# Notebook: a minibinder against a DUF6894 domain protein from Microvirga

The surface under study is a patchwork. One target helix offers small and oily residues (Ala37, Ala40, Ala44, Met45) mixed with charged ones (Lys41, Arg43, Glu48). Beside it lie strand residues Phe11 and Val13, and a loop that runs from Ile20 through the acidic stretch Glu21, Asp22, Pro23 and Glu24. Target residues Arg18, Arg56 and Trp59 sit around the edges.

The target is a DUF6894 domain-containing protein from Microvirga, and the binder is a 69-residue helical minibinder. Every structure and every outcome here is computed, not measured.

Target sequence: MHEAEPALYYFNVRTESRVIEDPEGDMHPSLQAAREAALAKARAMIAEGEQTGEDRRSWRVEIMDRANQPVLTVAFSEVFDPGAPG

Starting binder sequence: SLSEREIRELVREIKQHRSLRAGFREVVKEFGLSVEEQEEVFRRMRQIVPPEDLIFVEMYVGEQREKAQ

A model of the two together, with the target as the first chain:
Amino acid sequence: MHEAEPALYYFNVRTESRVIEDPEGDMHPSLQAAREAALAKARAMIAEGEQTGEDRRSWRVEIMDRANQPVLTVAFSEVFDPGAPG
Amino acid sequence: SLSEREIRELVREIKQHRSLRAGFREVVKEFGLSVEEQEEVFRRMRQIVPPEDLIFVEMYVGEQREKAQ
């Protein structure tokens, strides 16, 4: 029996000039689920940047745990072109 | 679709909360906004709210869109 308890993750956004901290966070059942959520968020932000003409390719989502330790980083470039060069 | 006046009133109510994400989520639930209506409100907020303050609303709307698809 596995006790996979959800954990609170924060999705900070690192831009060219600053870090925008997530004040609420969100509960996810695993780090993989949090990674998928970060990819979805990055896709939305990339799409928004394309509409406004802002180049967000250098941005990243820094996933933090409740102890404020970084546990994973998702680069916006991954979402912008997820299949290459992978 | 929402009228310009309706969007303005929704944005005003959103801004009464402690954070724009919290207000946005509350308004979505209170008024039963569809994903399309959420996008309409978000687009209007983009015109009048600093981009930094919208990042977490962008995240929320993006998640809603993916759940609907």
């Amino acid at each position: 029996m596995h006790e996979a308890e959800p954990a609170l993750y924060y999705f900070n956004v690192r831009t060219e000039s600053r870090v925008i901290e997530d004040p609420e966070g969100d509960m996810h059942p695993s780090l993989q689920a949090a990674r998928e959520a970060a990819l979805a968020k990055a896709r939305a932000m990339i799409a928004e940047g394309e509409q406004t003409g802002e180049d967000r390719r250098s941005w990243r989502v820094e996933i933090m745990d409740r102890a404020n330790q970084p546990v994973l980083t998702v680069a916006f470039s991954e979402v912008f072109d997820p299949g290459a060069p992978g | 679709s929402l009228s310009e006046r309706e969007i303005r009133e929704l944005v005003r109510e959103i801004k009464q909360h402690r954070s724009l994400r919290a207000g946005f989520r509350e308004v979505v639930k209170e008024f039963g906004l569809s994903v399309e209506e959420q996008e309409e409100v978000f687009r209007r907020m983009r015109q009048i709210v600093p981009p930094e303050d919208l990042i977490f609303v962008e995240m929320y709307v993006g998640e809603q869109r993916e759940k609907a698809q």

In the starting model, the binder's last helix does much of the work. Its Phe56 lies on the target's Ile20 to Pro23 stretch, Met59 reaches Phe11, Lys41 and Met45, and Glu52, Glu63 and Glu66 pair with target Arg18, Lys41 and Arg43. From the second helix, Arg21 and Arg25 meet the acidic loop, and from the third, Arg46 pairs with target Glu48. Each trial makes one swap in the parent, the best design so far.

## Trial 1: Glu58 to Met

Annotation for the binder: Glu58 to Met is predicted to make it bind the target worse, so the parent stays. Glu58, on the last helix, packs against target Met45 and Glu48 and forms a salt bridge with target Arg56, but its negative charge also sits close to Glu48. Met gives up both the pairing and the clash. The model cannot place the new side chain reliably, so the contacts do not settle why the swap loses.

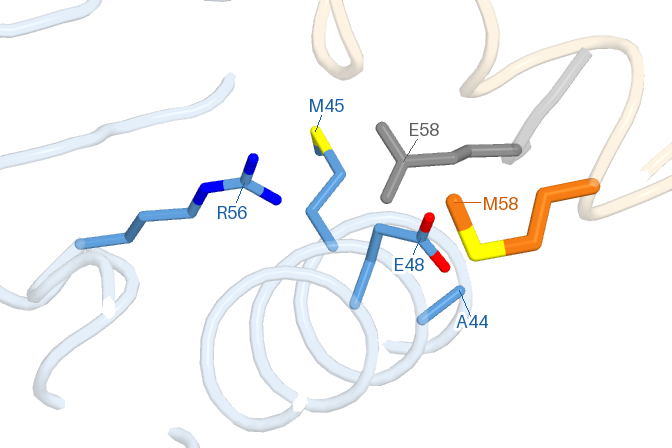
Glu58 to Met, with the old side chain gray, the new one orange, and target residues Ala44, Met45, Glu48 and Arg56 blue. These views use one predicted model apiece and draw its polar contacts as dashes; the text follows the consensus of the predictions, so the two can differ.

## Trial 2: Ile55 to Val

By the model's estimate, Ile55 to Val appears to compromise binding, and the parent is kept. Ile55 packs on target Val13 and Trp59, a greasy spot. Val is just as nonpolar but slightly smaller, so it probably fills the space less well. Its position in the model is uncertain, which leaves that reading tentative.

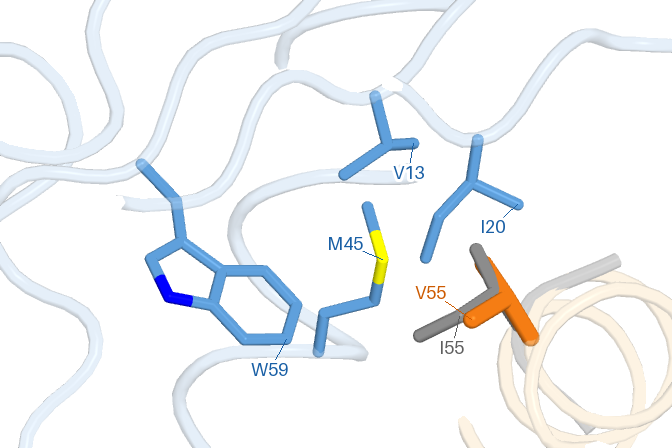
Ile55 to Val, shown with target residues Val13, Ile20, Met45 and Trp59.

## Trial 3: Glu58 to Leu

Under Glu58 to Leu, binding to the target is predicted to be far better, and this design becomes the parent. The salt bridge with target Arg56 goes, as does the like charge beside Glu48. Leu58 now packs on target Ala44, Met45 and Glu48, and the binder's Glu63 newly packs on Lys41. An oily side chain likely suits Ala44 and Met45 better than a charged one. That cannot be the whole story, because Met is oily too and falls short here; the contacts do not explain the difference.

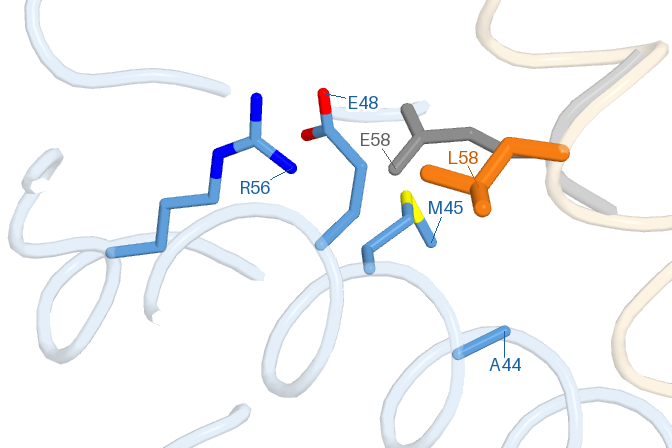
Glu58 to Leu, shown with target residues Ala44, Met45, Glu48 and Arg56.

## Trial 4: Arg65 to Lys

Annotation for the binder: Arg65 to Lys is predicted to make it bind the target no differently, so the swap is not carried forward. Arg65 is on the last helix but holds no lasting contact with the target, and neither does Lys65. The swap also preserves the positive charge, so little is there to change.

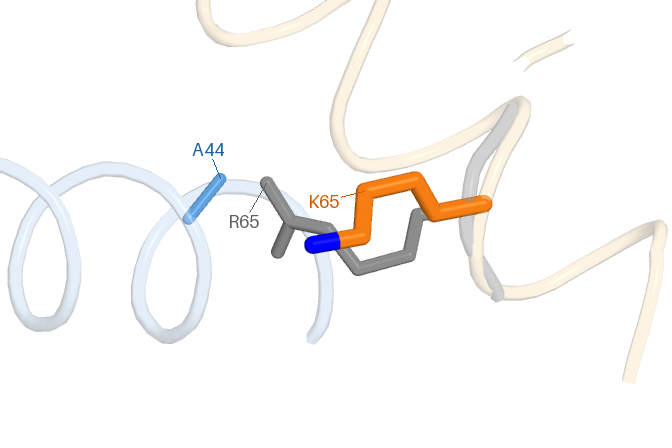
Arg65 to Lys, shown with target residue Ala44.

## Trial 5: Met59 to Glu

In the model, Met59 to Glu appears to compromise binding severely, and the parent stands. Met59 lies against target Lys41 and Met45. A Glu might be hoped to pair with Lys41, but it also brings a charge to a place where an oily chain was resting on Met45. Losing that nonpolar contact is the likelier cost, though the new side chain has no dependable position.

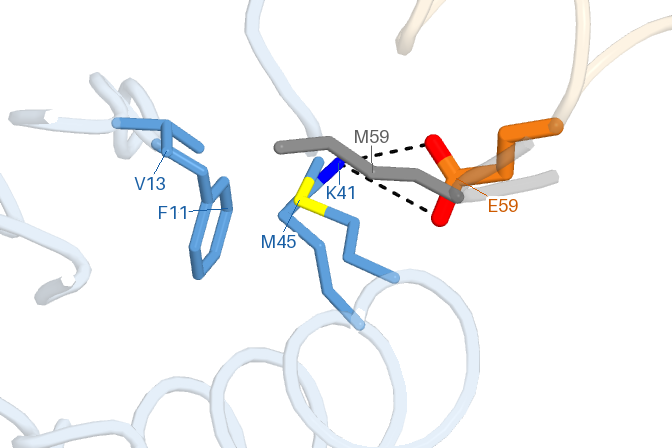
Met59 to Glu, shown with target residues Phe11, Val13, Lys41 and Met45.

## Trial 6: Phe56 to Asn

Under Phe56 to Asn, binding to the target is predicted to be far worse; the parent is unchanged. Phe56 spreads its ring over target Ile20, Glu21, Asp22 and Pro23. Asn is small and polar, and probably cannot cover that surface. The model offers no trustworthy placement for it.

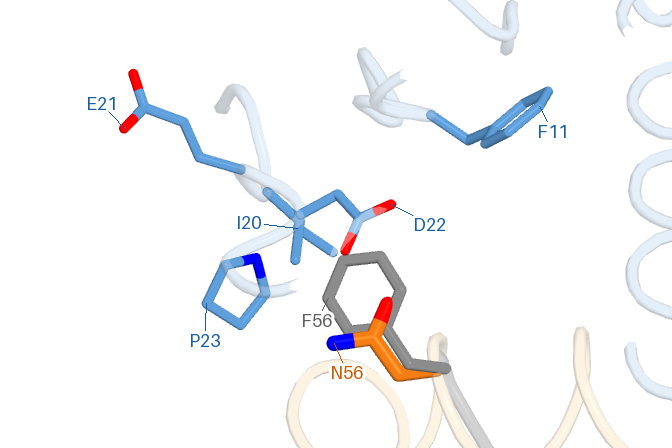
Phe56 to Asn, with the variant laid onto the earlier design's pose, near target residues Phe11, Ile20, Glu21, Asp22 and Pro23.

## Trial 7: Phe42 to Tyr

Annotation for the binder: Phe42 to Tyr is predicted to make it bind the target better, and it becomes the parent. Phe42, on the third helix, only grazes target Glu48. Tyr42 packs on that residue and hydrogen-bonds to it, and the binder's Arg18 gains a salt bridge with target Glu24. The likely benefit is the added hydroxyl, which gives the ring a polar group to offer an acidic neighbor.

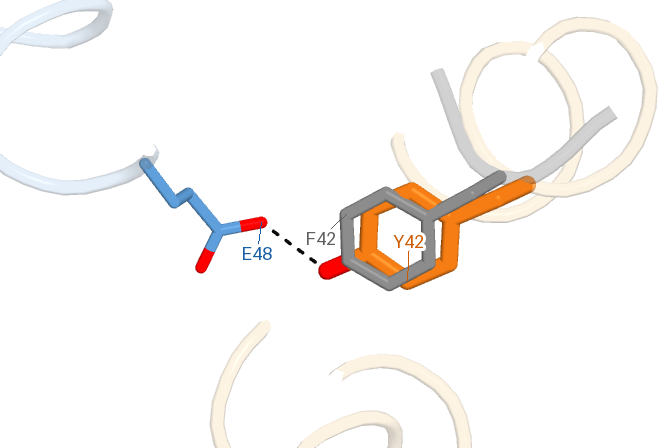
Phe42 to Tyr, shown with target residue Glu48.

## Trial 8: Glu66 to Asp

By the computed ranking, Glu66 to Asp appears to compromise binding, so the parent remains. Glu66 packs on target Ala40 and pairs with target Arg43. Asp66 is modeled with the same two contacts, so the contact list does not explain the drop. Asp is one carbon shorter, and may simply reach Arg43 less comfortably.

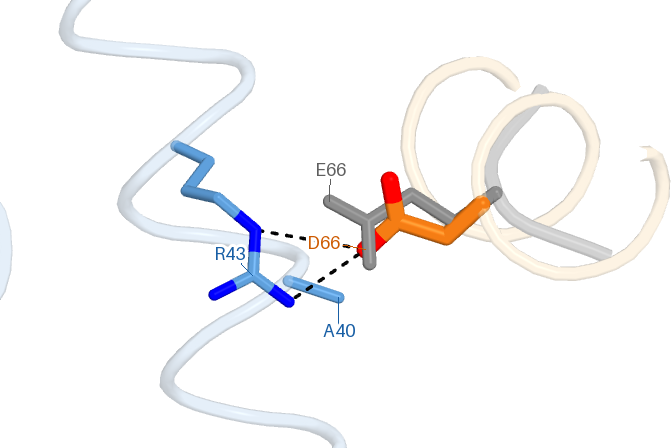
Glu66 to Asp, shown with target residues Ala40 and Arg43.

## Trial 9: Glu63 to Ala

Under Glu63 to Ala, binding to the target is predicted to be far worse, and the parent is kept. Glu63 packs on target Lys41 and forms a salt bridge with it, despite sitting near the like charge of target Asp26. Ala63 makes no lasting contact, and the binder's Arg18 also loses its salt bridge with target Glu24. The missing partner for Lys41 probably outweighs any relief near Asp26.

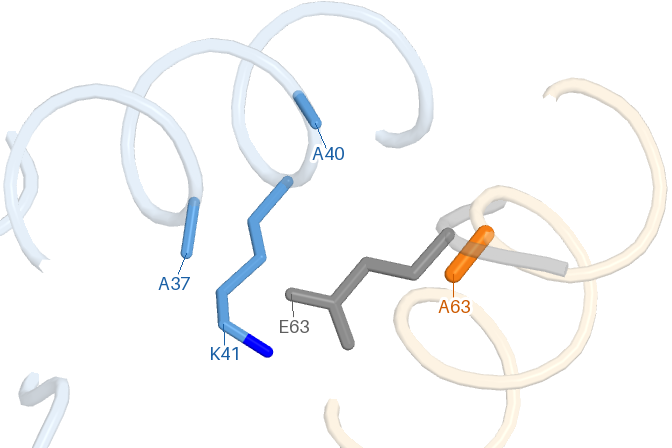
Glu63 to Ala, shown with target residues Ala37, Ala40 and Lys41.

## Trial 10: Phe56 to Lys

Annotation for the binder: Phe56 to Lys is predicted to make it bind the target much worse; the parent stays. The position faces target Ile20, Glu21, Asp22 and Pro23, so a positive charge might look attractive next to the two acids. The prediction says otherwise. A Lys chain probably cannot replace the broad nonpolar contact of the ring, although its own position is unresolved.

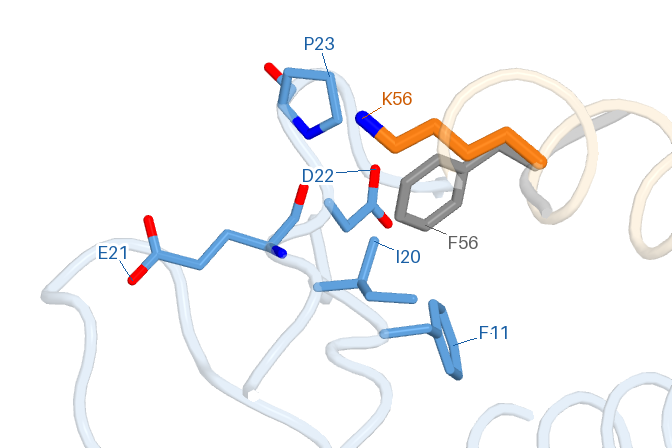
Phe56 to Lys, with the variant laid onto the earlier design's pose, near target residues Phe11, Ile20, Glu21, Asp22 and Pro23.

## Trial 11: Arg18 to Tyr

In the model, Arg18 to Tyr appears to compromise binding badly, and the parent holds. The binder's Arg18 sits in a loop and pairs with target Glu24. Tyr has no positive charge with which to keep that salt bridge, a plausible part of the loss. Where Tyr18 goes instead is not clear.

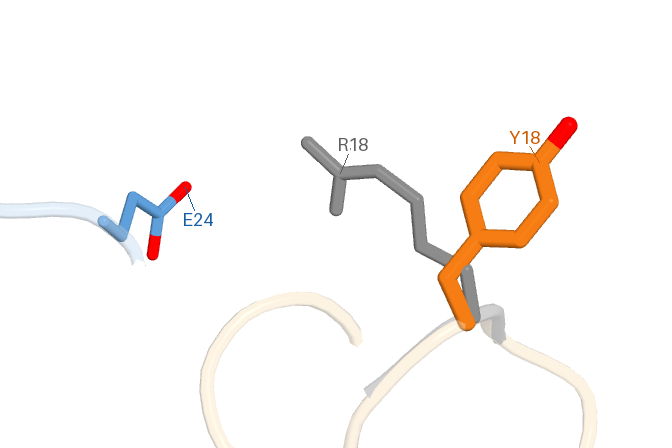
Arg18 to Tyr, with the variant laid onto the earlier design's pose, near target residue Glu24.

## Trial 12: Arg46 to Asp

Under Arg46 to Asp, binding to the target is predicted to be far worse, so the parent carries on. Arg46, on the third helix, packs on target Glu48 and forms a salt bridge with it. Asp reverses the charge, and would likely turn attraction into repulsion. The modeled position of Asp46 is too uncertain to show this directly.

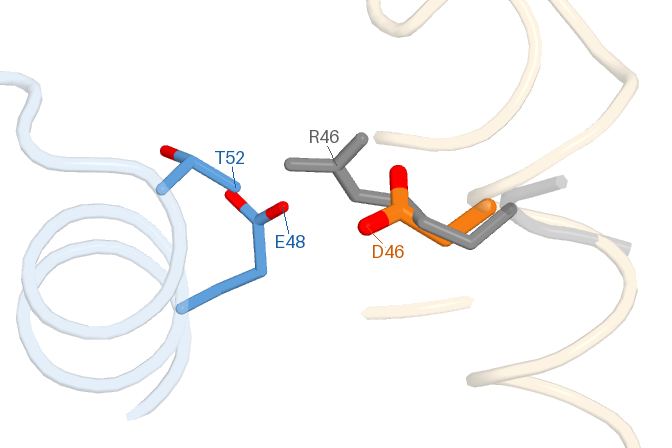
Arg46 to Asp, shown with target residues Glu48 and Thr52.

## Trial 13: Arg46 to Gly

Annotation for the binder: Arg46 to Gly is predicted to make it bind the target worse, and the parent is retained. Gly has no side chain, so both the packing on target Glu48 and the salt bridge vanish, with no lasting contact in their place. The lost attraction to Glu48 is the simplest explanation.

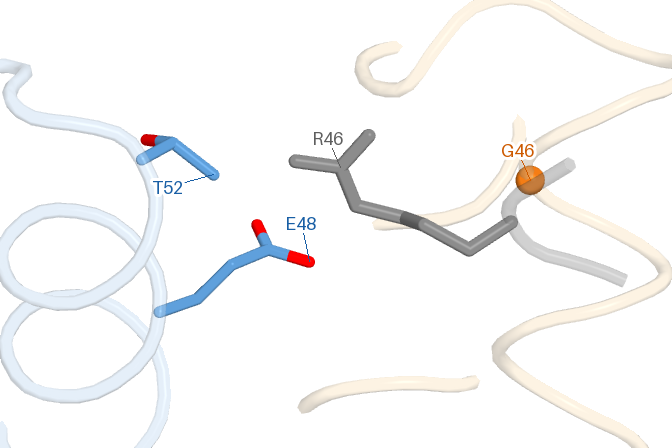
Arg46 to Gly, shown with target residues Glu48 and Thr52.

## Trial 14: Tyr42 to His

By the model's estimate, Tyr42 to His appears to compromise binding heavily; the parent stands. Tyr42 packs on target Glu48 and hydrogen-bonds to it. His is also a ring with polar atoms, so it might seem a fair substitute. Its position is not resolved, and the contacts cannot say why it falls so far.

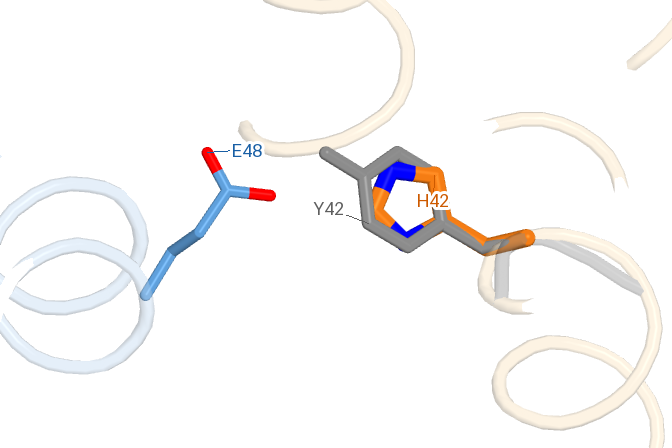
Tyr42 to His, with the variant laid onto the earlier design's pose, near target residue Glu48.

## Trial 15: Glu63 to Trp

Under Glu63 to Trp, binding to the target is predicted to be far worse, and the parent stays in place. Trp63 finds new neighbors, packing on target His28 and Ala37. The binder's Arg21 also gains a hydrogen bond to the backbone of target Gly25 and a salt bridge with target Asp26. Against this, the pairing with Lys41 goes, as does the one between the binder's Arg18 and target Glu24. A large uncharged ring probably cannot do what Glu63 does for Lys41.

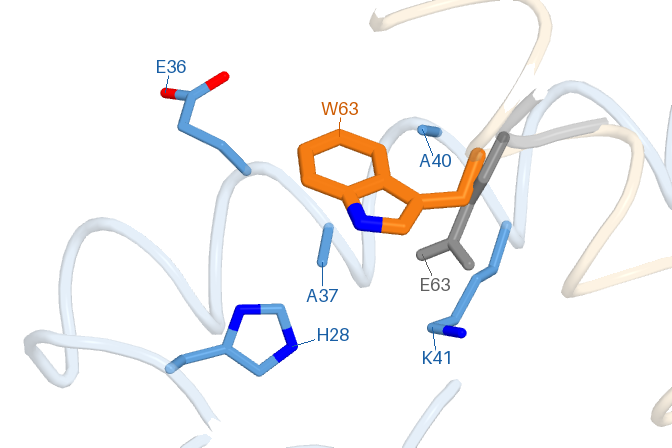
Glu63 to Trp, shown with target residues His28, Glu36, Ala37, Ala40 and Lys41.

## Trial 16: Glu52 to Asp

Annotation for the binder: Glu52 to Asp is predicted to make it bind the target better, and this design is the new parent. Glu52, near the start of the last helix, pairs with target Arg18 and packs on it and on Ile20. Asp52 keeps the salt bridge and the Ile20 contact. Elsewhere, the binder's Arg18 loses its salt bridge with target Glu24. Nothing in these contacts accounts for the gain; they show only that the shorter acid still serves target Arg18.

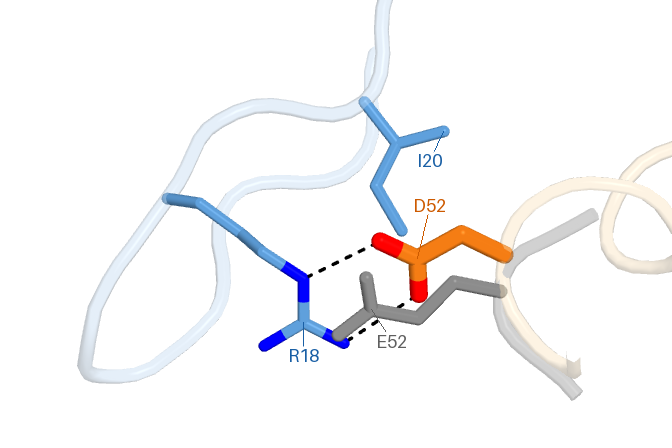
Glu52 to Asp, shown with target residues Arg18 and Ile20.

## Trial 17: Phe31 to Tyr

In the model, Phe31 to Tyr appears to be neutral for binding, and the parent is left as it is. Phe31, on the second helix, has no lasting contact with the target, and Tyr31 has none either. The added hydroxyl finds nothing on the target to work with.

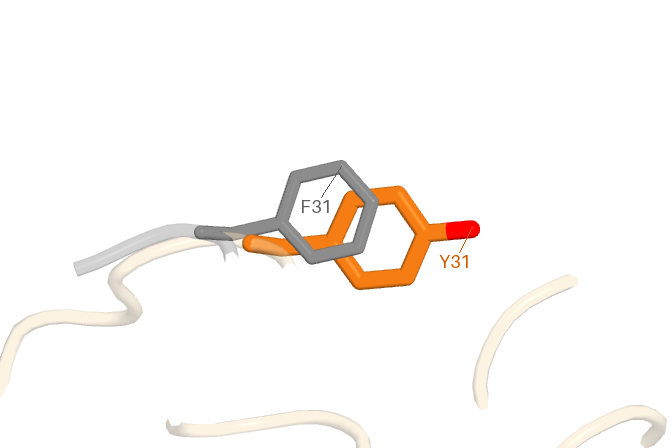
Phe31 to Tyr, with no target residue close enough to be drawn.

## Trial 18: Arg46 to Glu

Under Arg46 to Glu, binding to the target is predicted to be far worse; the parent is kept. Here the new side chain can be placed, and it sets a negative charge close to target Glu48. Tyr42 loses its hydrogen bond to that same residue, and the binder's Arg21 now sits near the like charge of target Lys41. Repulsion at Glu48 is the likely main cost.

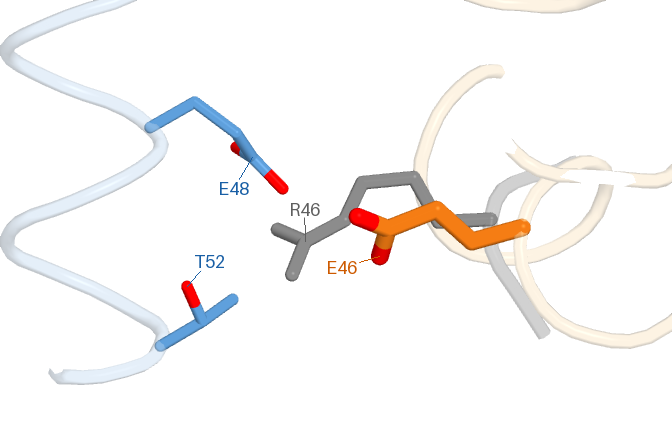
Arg46 to Glu, shown with target residues Glu48 and Thr52.

## Trial 19: Glu66 to Leu

Annotation for the binder: Glu66 to Leu is predicted to make it bind the target worse, so the parent is unchanged. Leu66 still packs on target Ala40, but the salt bridge with target Arg43 is gone. With the packing kept and the charge removed, the lost pairing is the probable reason.

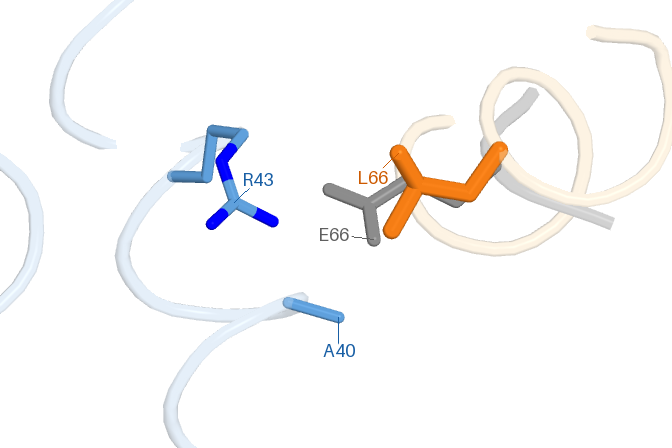
Glu66 to Leu, shown with target residues Ala40 and Arg43.

## The best design

The best design is the parent left standing, the start plus three swaps: Glu58 to Leu, Phe42 to Tyr and Glu52 to Asp. It is predicted to bind far better than the start.

Final binder sequence: SLSEREIRELVREIKQHRSLRAGFREVVKEFGLSVEEQEEVYRRMRQIVPPDDLIFVLMYVGEQREKAQ

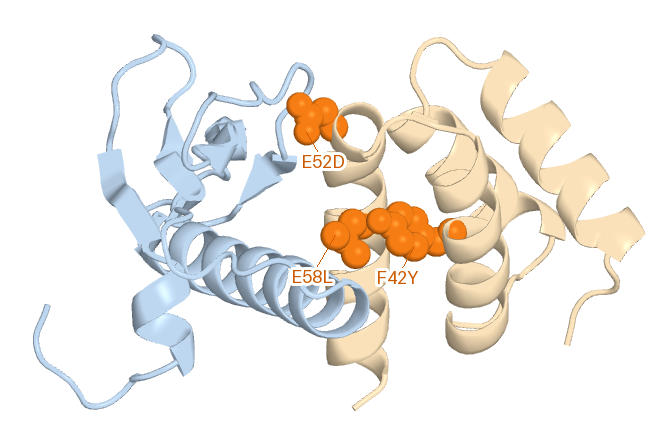
The whole final complex, with the target pale blue, the binder pale orange, and the side chains that differ from the start shown as orange spheres.

## What this target wants from a binder

The predictions favor an oily core on the binder's last helix, ringed by well-matched charges.

In the core, position 56 calls for a large aromatic over target Ile20 to Pro23; Asn and Lys both fail badly there. Position 59 favors Met over a charged Glu, and position 55 prefers Ile to the smaller Val. Position 58 rewards Leu against target Ala44 and Met45, but being nonpolar is not enough, since Met does worse than the original Glu.

Around the core, charge has to match. Position 63 needs its acid for target Lys41, and neither Ala nor Trp replaces it. Position 66 wants Glu for target Arg43: Leu loses the pairing, and Asp ranks lower even while keeping it. Position 52 also wants an acid, for target Arg18, but there the shorter Asp is favored, for reasons the contacts do not show.

Target Glu48 wants a positive charge from Arg46, and a Tyr at 42 to hydrogen-bond with it. Gly at 46 is worse, and the acids Asp and Glu are far worse. The binder's Arg18 is less clear: Tyr there is heavily penalized, yet the best design no longer shows that Arg's salt bridge with target Glu24.

What to avoid is a charge or small polar group in the oily core, an acid facing Glu48, and the loss of a partner for Lys41 or Arg43. Conservative swaps at positions that do not touch the target, such as 31 and 65, are predicted to change little.